# Antibody replacements against a Runella sorting domain-containing protein

The target is the secretion system C-terminal sorting domain-containing protein from unclassified Runella.

Target sequence: MTDNGLFATVLPNPVTNMLRLKIQDSKGQVVQTVLTDASGRQVMGRKFVPETNTHQEEFGVSELPTGMYFLKVTTADQQATLKVVKVQ

Starting antibody Fv, numbered sequentially along each chain: VH: EVQLQQSGAELVRPGALVKLSCKASGFTFTNYPLHWVKQRPEQGLEWIGWIILGRRQTIYDPRFRGKASITADTSSNTAYLQLSSLTSEDAAVYYCATFGFFDGHDFDYWGQGTTLTVSA VL: DIQMTQSPSSLFASLGGKVTITCKASQDTNNDLAWFQHKPGKGPRLLIHYASNLLPGIPSRFSGSGSGRDYSFSISNLEPEDIATYYCLQDIIYDTFGGGTKLEIK

Predicted starting complex, target first:
Amino acid sequence: MTDNGLFATVLPNPVTNMLRLKIQDSKGQVVQTVLTDASGRQVMGRKFVPETNTHQEEFGVSELPTGMYFLKVTTADQQATLKVVKVQ
Amino acid sequence: EVQLQQSGAELVRPGALVKLSCKASGFTFTNYPLHWVKQRPEQGLEWIGWIILGRRQTIYDPRFRGKASITADTSSNTAYLQLSSLTSEDAAVYYCATFGFFDGHDFDYWGQGTTLTVSA
Amino acid sequence: DIQMTQSPSSLFASLGGKVTITCKASQDTNNDLAWFQHKPGKGPRLLIHYASNLLPGIPSRFSGSGSGRDYSFSISNLEPEDIATYYCLQDIIYDTFGGGTKLEIK
Repeated sequence: MTDNGLFATVLPNPVTNMLRLKIQDSKGQVVQTVLTDASGRQVMGRKFVPETNTHQEEFGVSELPTGMYFLKVTTADQQATLKVVKVQ
Repeated sequence: EVQLQQSGAELVRPGALVKLSCKASGFTFTNYPLHWVKQRPEQGLEWIGWIILGRRQTIYDPRFRGKASITADTSSNTAYLQLSSLTSEDAAVYYCATFGFFDGHDFDYWGQGTTLTVSA
Repeated sequence: DIQMTQSPSSLFASLGGKVTITCKASQDTNNDLAWFQHKPGKGPRLLIHYASNLLPGIPSRFSGSGSGRDYSFSISNLEPEDIATYYCLQDIIYDTFGGGTKLEIK
């Protein structure tokens, strides 16, 4: 398994209210997302199946405390971990 | 208050087809997996698959492909499990459930179970 | 597809004691591992998600730990209400239950 087929990015970063995850080349695959805080505790999660090879998901994060978070994005073949900085 | 209400017990013959239902109330599960789980006394719990109702997205355990078909009706907030070509191995209690941690919330909701009996 | 090996298949324990149940995955599950309690005549009950996170209302005498392929679940200060069958579930892409552990208390 390699990360070469999975492309995941988040915007804006730093974020205040709404985090947009863009996922590439994952049409028809289950995508699991897990957001953890700095202590490794899960604070958000979602599963979905992209219908196209360019897909976006939006996560409301306004209620999360300020700090550093890690968004883990996992498919059957690949995974990525994205650093997310919550401000305000 | 969240409730998952399943359809009543079924007695069917081998080779037949059956469709079980699971109606959610007090909860909009448009973006969360609703699972189907098979329970047999000797084999424990087996995961069949899930559906995300509002997205009409389904995923199956490979062992249940060709046996199970999961569908939904968003207007009635109801999921369905269809089982085809029934054999004695399909006799079980079937649960629908929403569980896990999604969008910052804990889920642990189970239907009451539907007993399926397959007899000649 | 991920296979889960849960051990032991059955346990006998004393009130007030401690038991530990293990699950080993065929590949890394990235802490997406849950523990369920299942009593006869009732649906399963989720106790722990993400390897170690207790659900609200679950007593602290229940605990989970582990990472990668190896996960453990423990109950301390055993009470009669803990008589049940316990299952791990990996919850990444396809969900897979472990074979279950039947706990009896003497």

All structures and binding effects here are computed, not measured.

## Heavy-chain I52P+F102W

Q: Heavy-chain I52 in CDR-H2 grazes target K47 and F48, while F102 in CDR-H3 grazes target G45, R46 and K47. How would a variant with I52P+F102W compare with the starting design?

A: Predicted affinity is far lower, so the starting design remains the incumbent, the best so far. No reliable binding arrangement emerges. Proline may distort its loop or tryptophan may crowd the interface, but their effects cannot be separated.

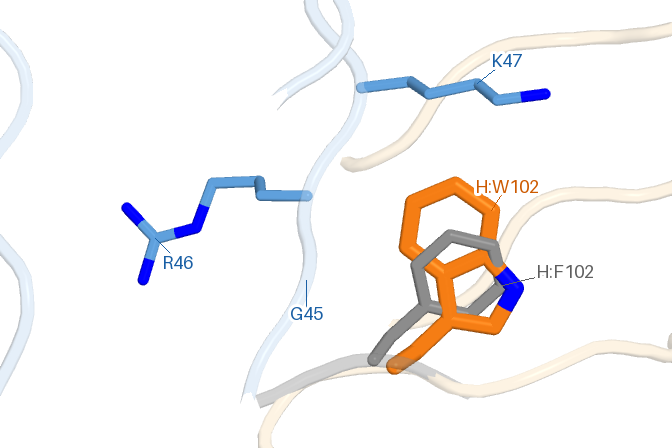
Heavy-chain F102W near target G45, R46 and K47, with the old side chain gray, the new one orange and target residues blue. Throughout, dashed lines are the polar contacts of just the one model drawn; the text counts only contacts that most of the models share.

## Light-chain D32E

Q: Light-chain D32 in CDR-L1 only brushes target Q32. Is D32E a good or bad idea for binding?

A: Neither: predicted binding holds steady, and the incumbent stays. The longer glutamate rests against target Q32 and hydrogen-bonds to it, while light-chain I93 gains target T74. The new bond may merely replace bonds to water.

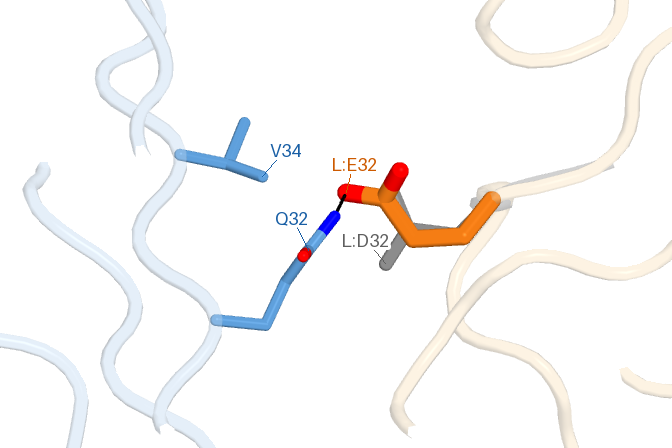
Light-chain D32E beside target Q32 and V34.

## Light-chain Y50R

Q: Light-chain Y50 in CDR-L2 lies against target V34, T36 and Q42. True or false: the Y50R variant binds less tightly than the incumbent.

A: True in the prediction, and it is dropped. Arginine keeps only target Q42. A broad aromatic ring probably covers this uncharged strand surface better than a flexible, charged side chain.

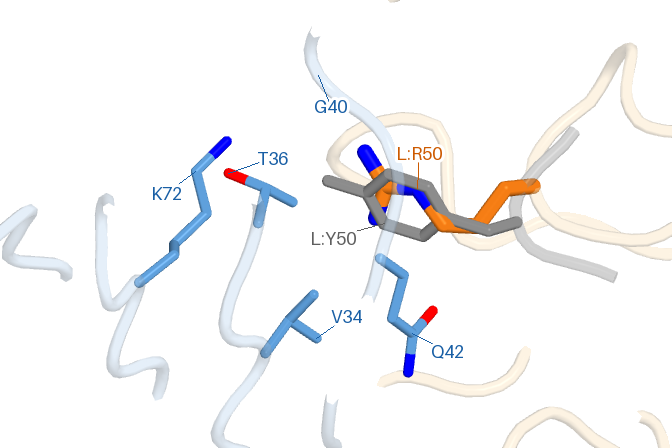
Light-chain Y50R with target V34, T36, G40, Q42 and K72.

## Heavy-chain I59P

Q: Heavy-chain I59 in CDR-H2 contacts target V30. Imagine changing only this residue, with I59P. How would affinity compare?

A: Predicted affinity is lower, and the incumbent stands. The variant cannot be placed on the target with confidence. Proline restricts the backbone and lacks an amide hydrogen, which may unsettle this part of the antibody.

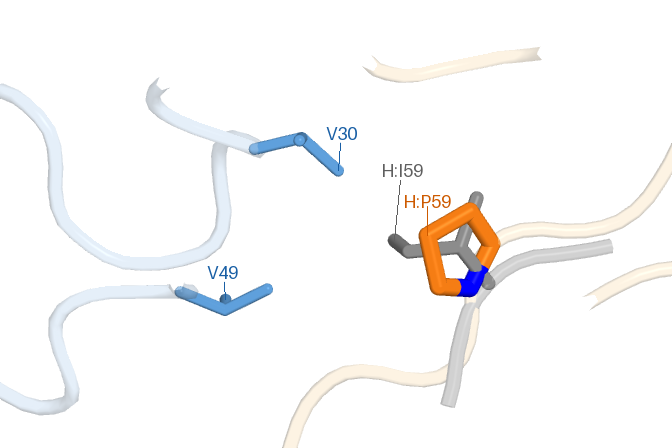
Heavy-chain I59P, laid onto the earlier design's pose, near target V30 and V49.

## Heavy-chain P33L

Q: Heavy-chain P33 in CDR-H1 sits against target K47. Does P33L help or hurt?

A: It helps: predicted affinity rises, making this the incumbent. Leucine still meets target K47, while heavy-chain I52 gains target F48 and light-chain N30 gains target K72. Leucine may fit better along the hydrocarbon portion of lysine, letting the antibody settle closer.

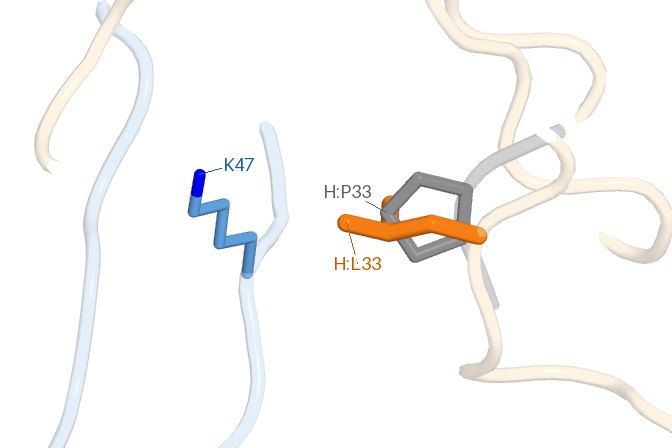
Heavy-chain P33L beside target K47.

## Heavy-chain D103E + light-chain I93V

Q: Heavy-chain D103 in CDR-H3 makes a backbone-to-backbone hydrogen bond with target G45 and a salt bridge with target R46. Light-chain I93 in CDR-L3 touches target V30 and T75. True or false: D103E+I93V weakens binding.

A: False; predicted binding is roughly equal, and neither replacement is kept. All those contacts survive, plausibly because one residue stays acidic and the other hydrophobic.

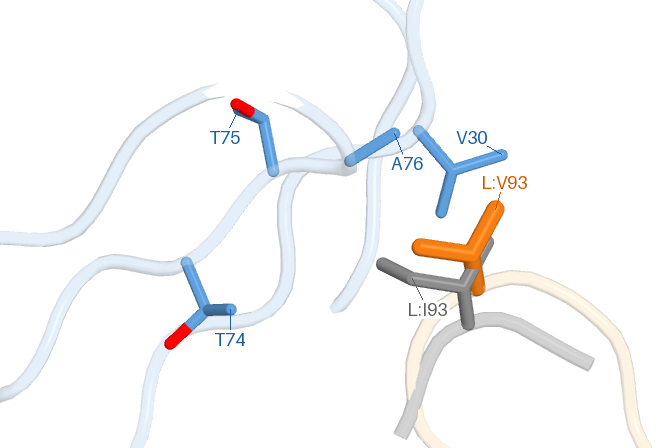
Light-chain I93V with target V30, T74, T75 and A76.

## Heavy-chain G104Y

Q: Heavy-chain G104 in CDR-H3 scarcely reaches target V43 and M44. How would a G104Y variant compare with the incumbent?

A: Its predicted affinity is higher, and it takes over. Tyrosine lies against target M44 and G60 and hydrogen-bonds to the latter's backbone, although heavy-chain I52 loses target F48. The ring probably covers surface that glycine leaves open.

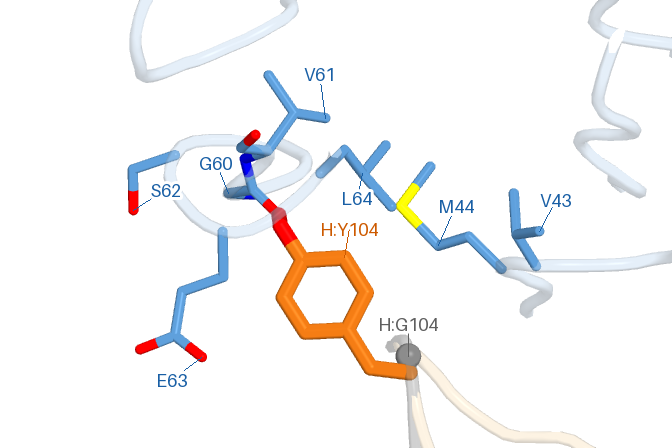
Heavy-chain G104Y near target V43, M44 and the stretch from G60 to L64.

## Heavy-chain I59P on the current incumbent

Q: Heavy-chain I59 still contacts target V30. With P33L+G104Y in place, is I59P a good or bad idea?

A: A bad one for predicted binding, which drops, so isoleucine stays. This time proline is modelled against target V30, and the contacts alone do not explain the loss. Backbone strain remains a possibility.

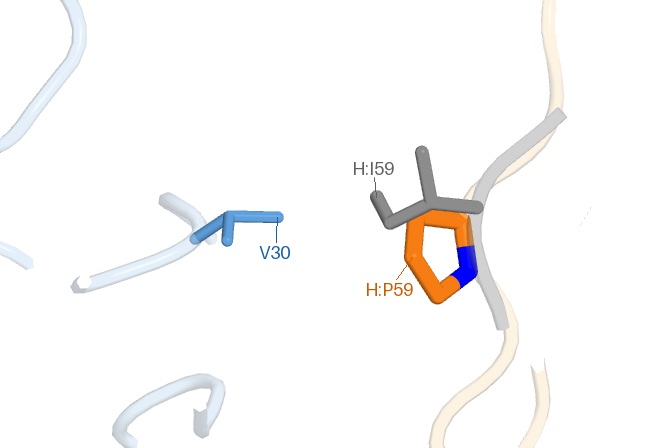
Heavy-chain I59P beside target V30.

## Heavy-chain W50L+F101Y

Q: Heavy-chain W50 in CDR-H2 touches target V30 and K47, and F101 in CDR-H3 covers target Q42, V43 and M44. True or false: W50L+F101Y binds less tightly.

A: False; predicted binding is about the same, and the incumbent stays. Leucine makes no lasting target contact, and light-chain D95 loses its salt bridge to target K47. Tyrosine keeps the ring's contacts and adds backbone-mediated hydrogen bonds with target Q42 and V43. Gains and losses may cancel.

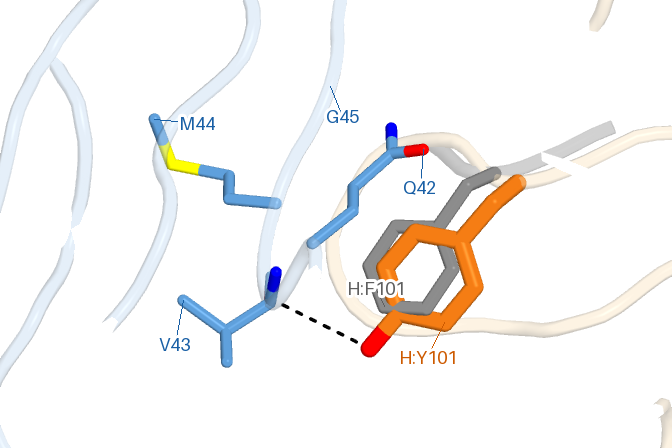
Heavy-chain F101Y with target Q42, V43, M44 and G45.

## Heavy-chain R55T

Q: Heavy-chain R55 in CDR-H2 forms a salt bridge with target E57 and leans on target F48, but lies near the similarly charged target R46. What would R55T do to affinity?

A: Predicted affinity falls, so arginine stays. Threonine makes no consistent contact, though heavy-chain F102 gains target R46. The salt bridge and packing apparently outweigh any repulsion.

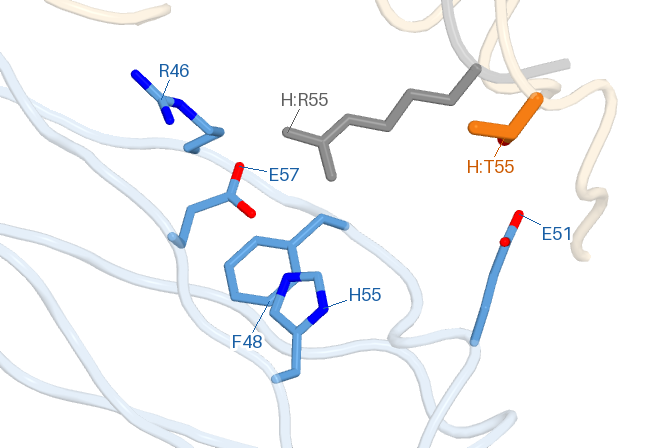
Heavy-chain R55T with target R46, F48, E51, H55 and E57.

## Light-chain I92L

Q: Light-chain I92 in CDR-L3 hydrogen-bonds to target K47 through its backbone. Is I92L a good move or a bad one?

A: A good one: predicted affinity rises, giving a new incumbent. Leucine loses that bond but meets target T74. Neighbouring light-chain I93 also reaches target T74, and its backbone bonds to target Q32. Moving the side-chain branch outward may let the loop seat better.

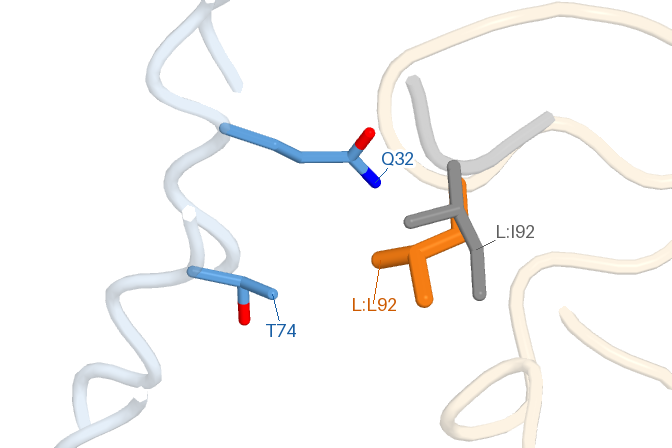
Light-chain I92L near target Q32 and T74.

## Heavy-chain F101I + light-chain I93L

Q: Heavy-chain F101 covers target Q42, V43 and M44. Light-chain I93 touches target V30, T74 and T75, with a backbone bond to target Q32. True or false: F101I+I93L loosens binding.

A: False; predicted binding is tighter, and both replacements carry forward. Heavy-chain I101 keeps the same partners. Light-chain L93 trades packing against target T74 for Q32 and adds a backbone bond to target K47, while light-chain Y94 gains target V30. A closer fit is plausible, but neither replacement can be credited alone.

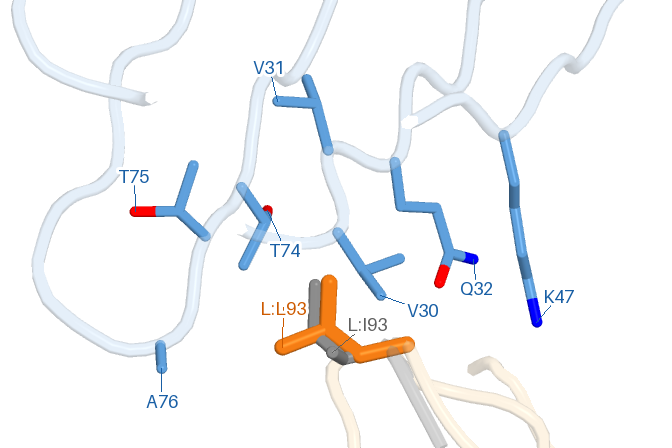
Light-chain I93L among target V30, Q32, K47, T74 and T75.

## Heavy-chain D103V+Y104F

Q: Heavy-chain D103 still pairs with target G45 and R46. Heavy-chain Y104 now contacts target M44, G60, V61 and L64 and bonds to the G60 backbone. How would D103V+Y104F compare?

A: Predicted affinity is comparable, so the incumbent remains. Both new residues form backbone bonds with target V43. Valine meets target M44, E63 and L64, and phenylalanine meets target V43, L64 and P65. The loop seems to shift, with new packing offsetting the lost salt bridge.

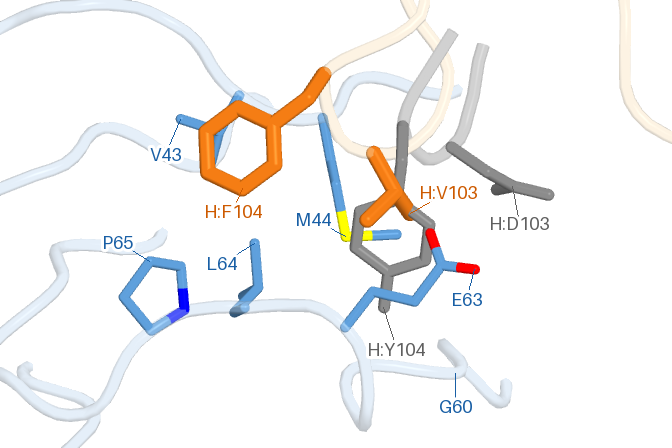
Heavy-chain D103V+Y104F near target V43, M44, E63, L64 and P65, with the old binder laid onto the new pose.

## Heavy-chain Y104G + light-chain L93I

Q: Heavy-chain Y104 spans target M44, G60, V61 and L64, and light-chain L93 touches target V30, Q32 and T75. Is restoring the original residues with Y104G+L93I good or bad?

A: Neither; predicted binding holds, and the incumbent stays. Glycine only skims target V43, M44 and G45. Isoleucine keeps the backbone bonds to target Q32 and K47 and shifts its packing from Q32 to T74, while light-chain Y94 loses target V30. The contacts do not explain why losing the ring costs so little; its value may depend on the other replacements.

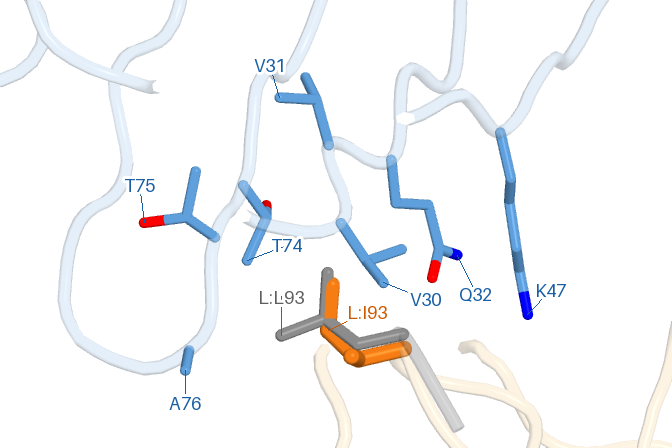
Light-chain L93I among target V30, Q32, K47, T74 and T75.

## Light-chain N53H

Q: Light-chain N53 in CDR-L2 rests against target R41. True or false: N53H reduces affinity.

A: False; predicted affinity is roughly unchanged, and asparagine stays. Histidine also meets target R41, though heavy-chain D103 loses its backbone bond to target G45. Either polar side chain seems adequate here.

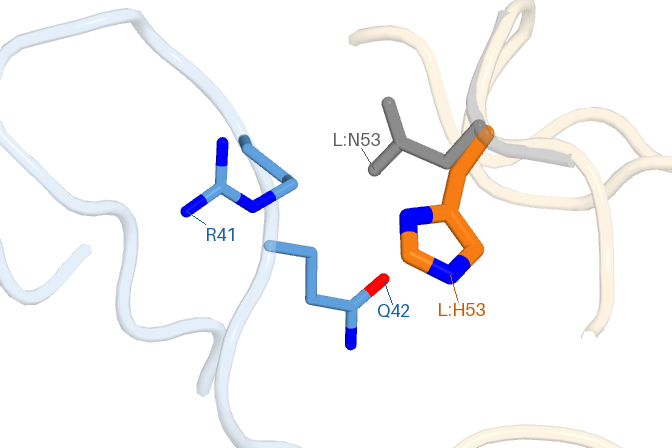
Light-chain N53H near target R41 and Q42.

## Heavy-chain Y104F

Q: Heavy-chain Y104 bonds to the backbone of target G60 and touches target M44, V61 and L64. How would affinity change with Y104F alone?

A: Predicted affinity is comparable, and tyrosine stays. Phenylalanine keeps target M44, V61 and L64 but loses G60, while light-chain L93 and D95 lose their bonds to target K47. The hydroxyl appears dispensable.

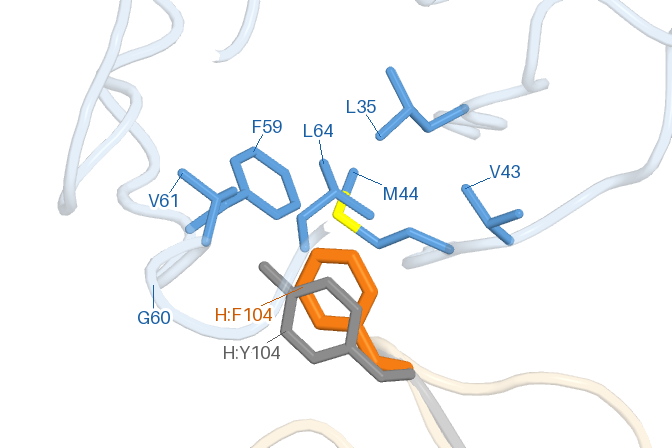
Heavy-chain Y104F with target M44, G60, V61 and L64.

## The final design

The best design carries heavy-chain P33L+F101I+G104Y and light-chain I92L+I93L: VH: EVQLQQSGAELVRPGALVKLSCKASGFTFTNYLLHWVKQRPEQGLEWIGWIILGRRQTIYDPRFRGKASITADTSSNTAYLQLSSLTSEDAAVYYCATFGIFDYHDFDYWGQGTTLTVSA VL: DIQMTQSPSSLFASLGGKVTITCKASQDTNNDLAWFQHKPGKGPRLLIHYASNLLPGIPSRFSGSGSGRDYSFSISNLEPEDIATYYCLQDLLYDTFGGGTKLEIK

Its interface is confidently modelled, and its predicted binding is far better than at the start.

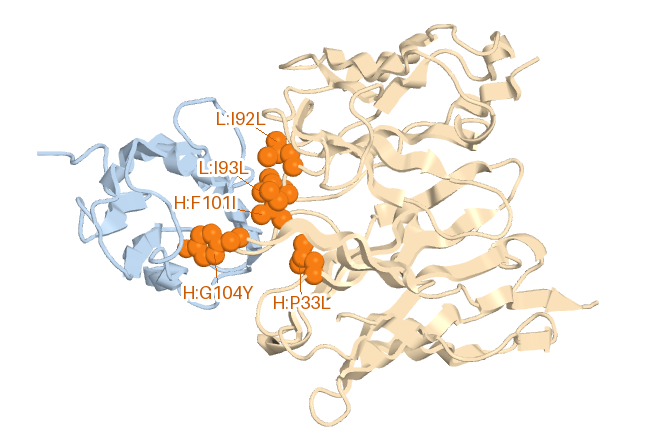
The final complex, with the target pale blue, the binder pale orange and the changed side chains as orange spheres.

## What this target wants

The predictions favor hydrophobic side chains fitted against the target's strands. Leucine suits heavy-chain position 33, beside target K47, and light-chain position 92, beside target T74. Heavy-chain I101, over target Q42 to M44, and light-chain L93, against target V30, Q32 and T75, are favored as a pair. An aromatic ring at heavy-chain position 104 covers target M44, V61 and L64, though its benefit may depend on context.

The predictions also favor keeping light-chain Y50 over target V34 and T36, and heavy-chain R55 opposite target E57. Light-chain D91 and D95 pair with target K47, and heavy-chain D103 with target R46, but variants losing the D95 or D103 bridge hold level.

They disfavor proline at heavy-chain position 59, arginine at light-chain position 50, threonine at heavy-chain position 55, and heavy-chain I52P+F102W together. An extra hydrogen bond alone does not ensure a predicted gain.